# Tuning a minibinder against a nucleotidyltransferase domain protein

The target is a polymerase beta nucleotidyltransferase domain-containing protein from the Patescibacteria group.

Target sequence: MNYSQLSSDPNIISAYVLGSYVKGQDRLDSDFDLAVVVKRKHEHSDEQVYQLIKDLSFPKNLDLSVVDKTSSPLFLFQIISTGKRIYASSPAAATRFEAFVLHHYYDTAHIRNIYYSYLQQKFPPEYAN

Starting binder sequence: NRLLALAREAFRAFYYNMDRFVRSDELYDNLVSILERAYDAAEEPEDRAFFRVATRIVKRAREEYLQ

In silico complex, binder last:
């Protein structure tokens, strides 16, 4: 598939294929998962991205996700760690986003550890000195 | 772990100075070296994932610069 049409929108940073299709597992009811990274997501971002790619032939039903830096840290990490990057507006822009996501994921792990510590205080396990 | 903390700091330096790291053999080689050493030393899955992904990002950035 040719994703060069994405270059017409300067808000688009990169795009990734996710899920079972990346792993070569192709079931009849599985979707073709595409994640498109934008600089700033707004109310119409999903439709604007869809309009750029609607004429491409997808092997399965398209499951389009449009994300930016404010999207779920876990989902962003999944995108960059397990996804196949099939488009980048520039190598530097894609690299900067991916590096941001990695740092953001780490910060979120710290917050989860704080939350877990709070739960231990409220519902303490039996504790040996 | 001091090695893991140092490797995280090195990747942070890369994030803020990407052009310098992709243009300098010394900075690039030292960064990859410490990230790979940190991956080898990391025992927790989350730490291993961090250094695996960090190393991939850095190497790809260098390869794309050289093209």
């Amino acid at each position: 598939m040719n994703y060069s049409q994405l270059s017409s929108d300067p808000n688009i940073i990169s795009a990734y294929v996710l899920g079972s299709y990346v792993k070569g597992q192709d079931r009849l009811d599985s979707d073709f998962d595409l994640a498109v990274v934008v600089k700033r997501k707004h109310e119409h971002s999903d439709e604007q991205v869809y309009q750029l790619i609607k004429d491409l032939s997808f092997p399965k039903n398209l499951d389009l996700s449009v994300v930016d830096k404010t999207s779920s840290p876990l989902f962003l990490f999944q995108i960059i760690s397990t996804g196949k990057r099939i488009y980048a507006s520039s190598p530097a822009a894609a690299t900067r986003f991916e590096a941001f996501v990695l740092h953001h994921y780490y910060d979120t792990a710290h917050i989860r550890n704080i939350y877990y510590s709070y739960l231990q205080q409220k519902f303490p396990p039996e504790y040996a000195n | 772990n001091r090695l893991l903390a140092l490797a995280r700091e090195a990747f942070r330096a890369f994030y803020y100075n990407m052009d310098r790291f992709v243009r300098s053999d010394e900075l690039y080689d030292n960064l990859v070296s410490i990230l790979e050493r940190a991956y080898d030393a990391a025992e927790e899955p989350e730490d291993r994932a961090f250094f695996r992904v960090a190393t991939r990002i850095v190497k790809r950035a260098r390869e794309e610069y050289l093209q």

Every structure and outcome here is a computed prediction, with nothing measured in a lab.

## Helices 1 and 2 and the end of helix 4

The first candidate pairs two binder mutations, Y15->L and M18->Q. Y15, on helix 1, lies across the target's A99, F100 and H103, while M18, on helix 2, touches the target's T95 and R96. Predicted affinity falls sharply. Of those partners, L15 keeps only A99 and Q18 only T95, and the binder's E46 loses its contacts with the target's Y105 and R112. Losing the broad tyrosine ring may be the cause, but the two effects cannot be separated.

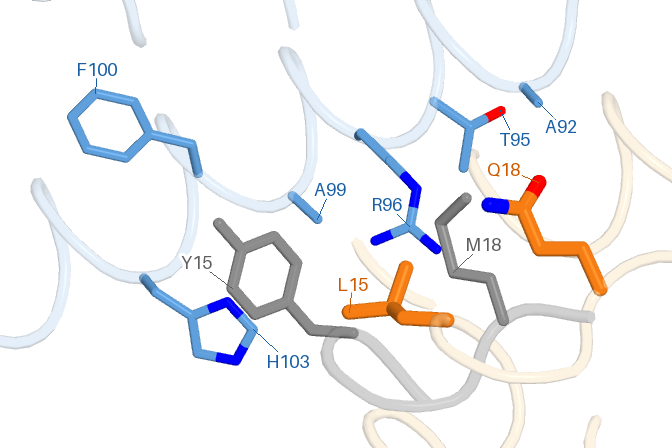
Y15->L and M18->Q, with old side chains in gray, new ones in orange, and target residues including T95, R96, A99, F100 and H103 in blue. The close-ups each come from a single predicted structure, whose polar contacts are dashed; the text follows the consensus of the predictions, so the two can differ.

E64->D shortens an acid near the end of binder helix 4 that forms a salt bridge with the target's R85 and touches its P91. Computed binding goes up, so this design becomes the parent, the best so far and the base for further mutations. D64 stays against P91 and trades the salt bridge for a hydrogen bond to the target's T95, which the shorter side chain may be better placed to reach.

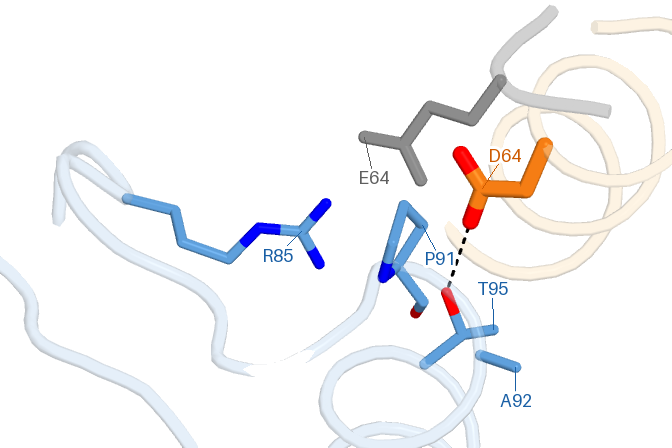
E64->D beside the target's R85, P91, A92 and T95.

## Around the target's H103 and Y106

Y16->Q replaces a helix 1 ring that rests against the target's H103. The result is a much poorer predicted binder. Q16 makes no lasting contact, and the binder's D64 loses its hydrogen bond, although its R8 and R12 gain bonds to the target's Y106 and H103, respectively. Covering H103 with this ring seems to matter in this parent.

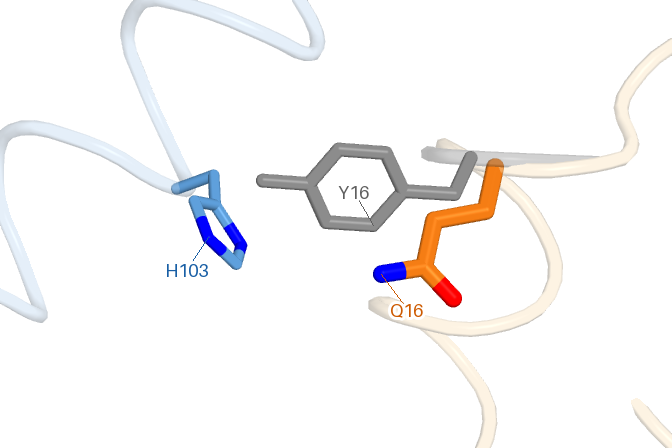
Y16->Q next to the target's H103.

On binder helix 4, F50->E puts an acid in place of a ring that leans on the target's L102 and Y106. The mutation is predicted to impair binding. E50 touches Y106 and hydrogen bonds to it, but neither it nor the binder's V53 now reaches L102. One hydrogen bond probably cannot repay the cost of bringing a charge onto this greasy patch.

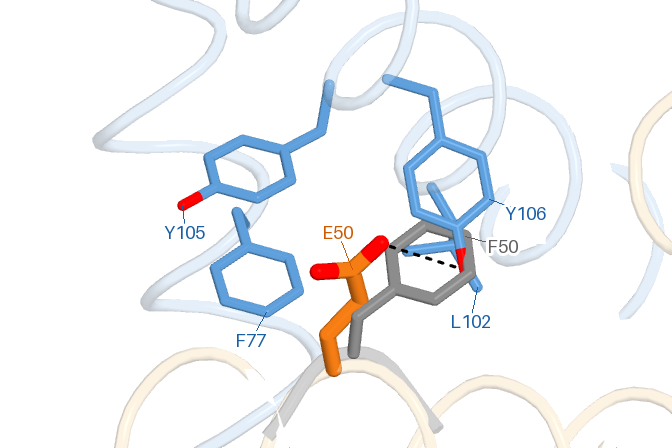
F50->E among the target's F77, L102, Y105 and Y106.

R12->E reverses the charge of a helix 1 residue lying against the target's H103. Predicted affinity holds about steady, and the parent keeps R12. E12 hydrogen bonds to the same histidine, so one interaction may simply stand in for the other.

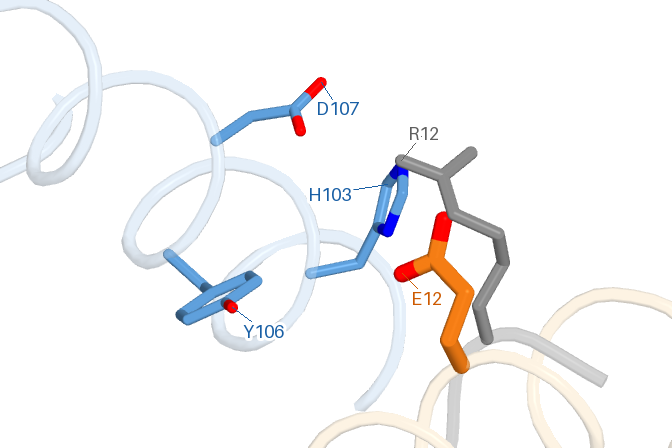
R12->E with the target's H103, Y106 and D107.

F11->Y adds a hydroxyl to a helix 1 ring seated on the target's A99 and L102. This is predicted to improve binding, and Y11 joins D64 in the parent. The ring still meets L102 and now also touches the target's H103, while the hydroxyl bonds to the backbone of A99. Tyrosine likely suits the site because it adds a polar anchor while preserving the aromatic contact.

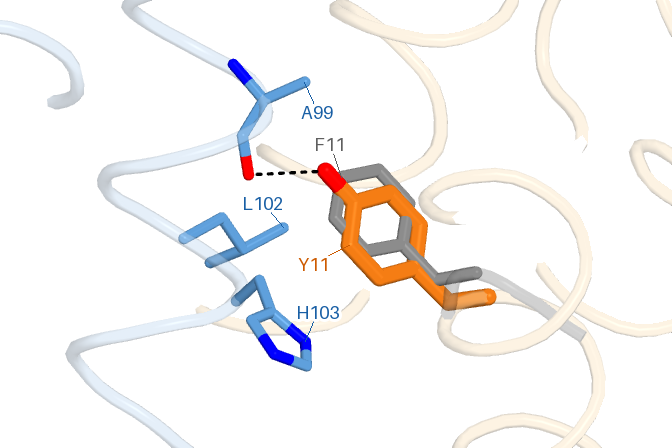
F11->Y against the target's A99, L102 and H103.

Y16->E returns to the binder's Y16, which in this parent both touches the target's H103 and hydrogen bonds to it. The change is predicted to be harmless, though it offers no gain and is not kept. Like Q16 earlier, E16 has no stable partner on the target, so its contacts do not explain the different outcomes. Perhaps Y11, now also on H103, makes the ring at position 16 dispensable.

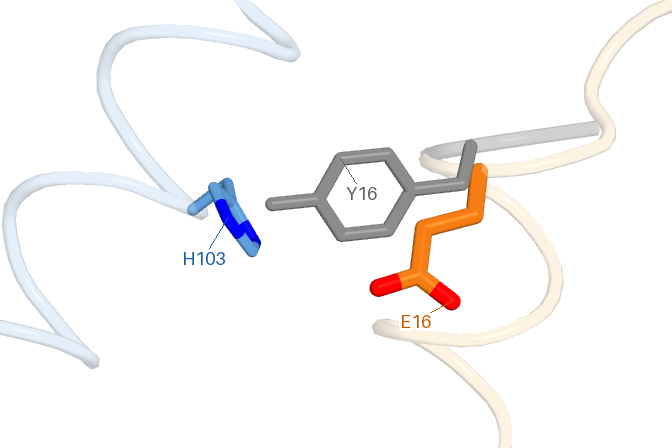
Y16->E near the target's H103.

## The middle of helix 4, and helix 3

T55->I alters a binder helix 4 residue that has no regular contact with the target. Computed binding is essentially unchanged, and T55 stays. Isoleucine does not engage the target either, which probably leaves its extra hydrophobic surface unused.

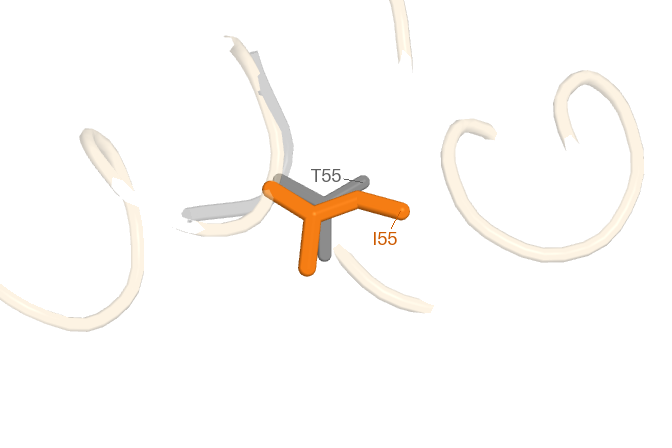
T55->I, with no target residue close enough to draw.

One position back, A54->I enlarges a binder side chain that only grazes the target's L102. Predicted affinity drops steeply. I54 does press against L102, so the contacts alone do not account for the loss. A bulky, branched side chain may crowd a spot where alanine lets the helices sit close.

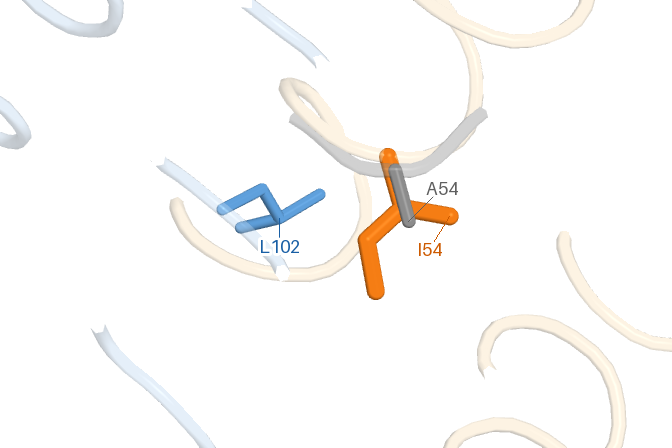
A54->I beside the target's L102.

D29->G removes a side chain on binder helix 3 that has no steady partner on the target. The candidate is about as good a predicted binder as the parent and is not carried forward. G29 also stays out of contact, suggesting that this position contributes little to the interface.

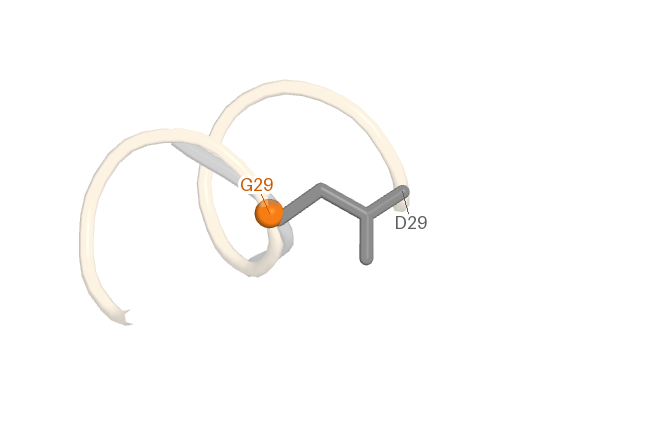
D29->G, with no target residue within drawing range.

## Along the target's aromatic side chains

A13->E and Y15->A come together on binder helix 1, where A13 has no lasting target contact and Y15 spans the target's A99, F100 and H103. Computed binding goes down a long way. Neither new residue holds on to the target, and the binder's Y11 slips off H103. The missing ring is the likelier cause, though the new charge could contribute.

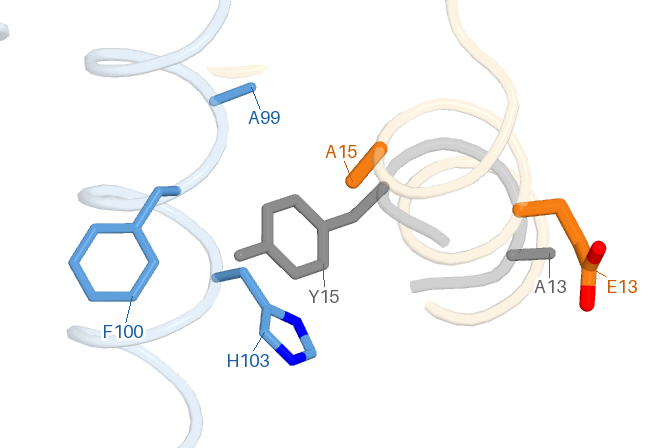
Y15->A and A13->E with the target's A99, F100 and H103.

F50->L swaps the binder ring on the target's L102 and Y106 for a smaller hydrophobic group. It is predicted to be harmless, and the parent keeps F50. L50 holds Y106 and exchanges L102 for the target's F77 and Y105. Elsewhere in the binder, V53 leaves L102 and Y11 picks up Y106, so gains and losses appear to balance.

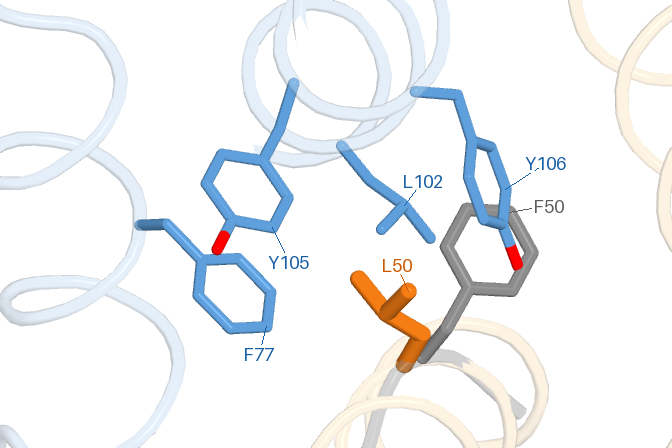
F50->L amid the target's F77, L102, Y105 and Y106.

F50->Q replaces that same ring, on the target's L102 and Y106, with a neutral amide. Predicted affinity hardly moves, and F50 again stays. Q50 reaches the target's F77, Y105 and Y106, just as leucine does. Since glutamine is close to glutamate in shape, the earlier loss with E50 plausibly comes from charge, although that candidate had a different parent.

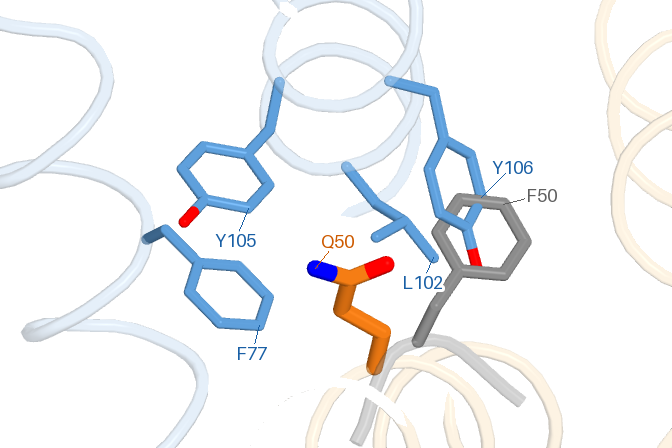
F50->Q with the target's F77, L102, Y105 and Y106.

Another candidate combines Y15->A with T55->A. The binder's Y15 covers the target's A99, F100 and H103, whereas its T55 has no consistent contact. The pair is predicted to be very harmful. A15 retains only H103, A55 stays off the target, and the binder's Y16 loses its hydrogen bond to H103. Y15 is never mutated alone, but it is the common factor in three large losses, and the tolerance of T55->I also points toward it.

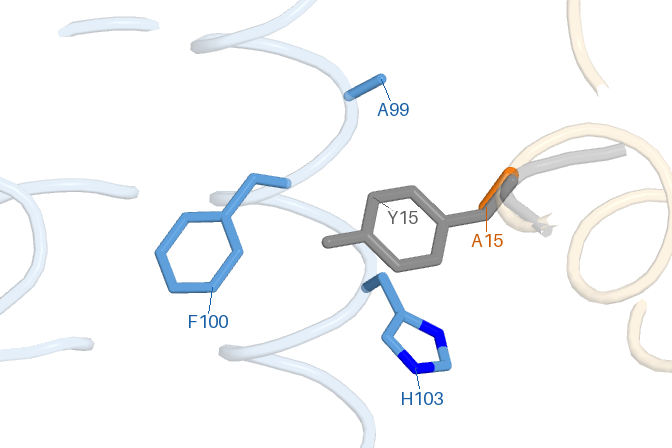
Y15->A facing the target's A99, F100 and H103.

## The two ends of helix 4

E46->W installs a large ring where the binder's glutamate hydrogen bonds to the target's Y105. Computed binding stays level, so the mutation is left behind. W46 lies against the target's F77 and Y105, and that aromatic contact may be worth about as much as the bond it replaces.

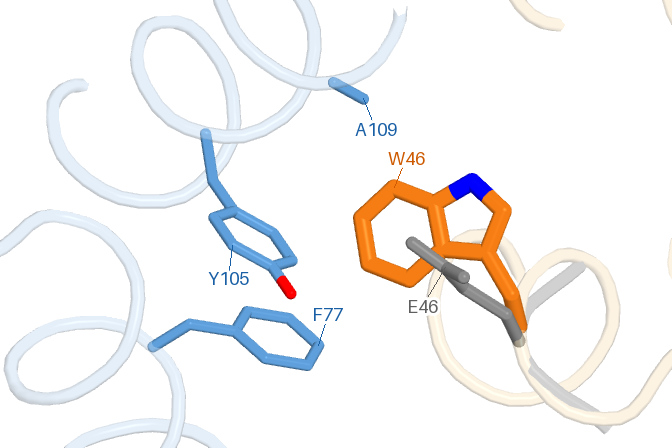
E46->W near the target's F77, Y105 and A109.

L6->E and R60->A change two binder helices at once. L6, on helix 1, has no persistent target contact, while R60, on helix 4, forms a salt bridge with the target's E98 and sits near its positively charged R85. Predicted affinity rises, and both mutations are kept. E6 remains out of contact, A60 just brushes the target's T95, and the binder's R56 takes over the bridge to E98. Removing R60 may relieve repulsion from R85 while leaving E98 paired, but neither mutation is tested alone, so neither can claim the gain.

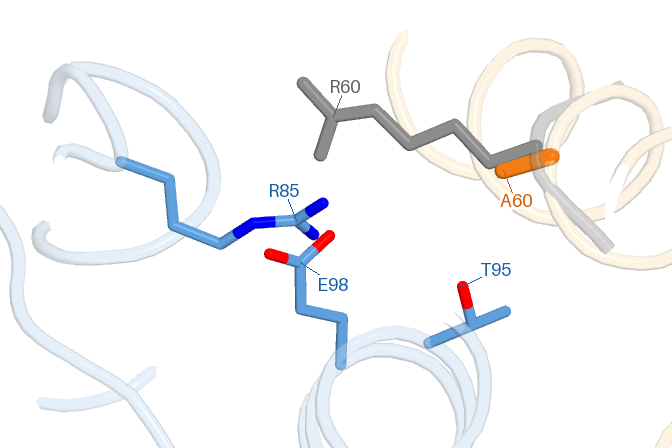
R60->A with the target's R85, T95 and E98.

## What this target wants from a binder

The best design overall carries L6->E, F11->Y, R60->A and E64->D, and it is a far better predicted binder than the starting one.

Final binder sequence: NRLLAEAREAYRAFYYNMDRFVRSDELYDNLVSILERAYDAAEEPEDRAFFRVATRIVKAAREDYLQ

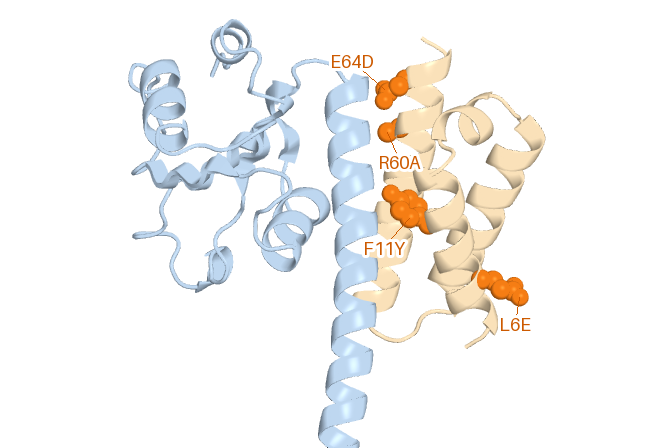
The whole final complex, with the target in pale blue, the binder in pale orange, and side chains that differ from the start as orange spheres.

The predictions favor aromatic side chains on binder helix 1, covering the target's A99, F100, L102 and H103. Position 11 does better with tyrosine than phenylalanine, apparently because it can bond to the target's backbone. Y15 looks well worth preserving, although the evidence comes from paired mutations. Y16 is the safer choice at its position, even though glutamate is tolerated alongside Y11, and position 12 accepts either arginine or glutamate.

On binder helix 4, the modelled interface places F50, V53 and I57 around the target's L102, with alanine strongly preferred to isoleucine at position 54. Position 50 accepts uncharged phenylalanine, leucine or glutamine, and position 46 takes glutamate or tryptophan. Farther along, the favored design has R56 paired with the target's E98, a small neutral residue at position 60, and a short acid at position 64 bonded to the target's T95.

The predictions argue against stripping the ring from binder position 15, adding bulk at 54 or placing a negative charge at 50. More tentatively, they favor keeping positive charge away from the target's R85.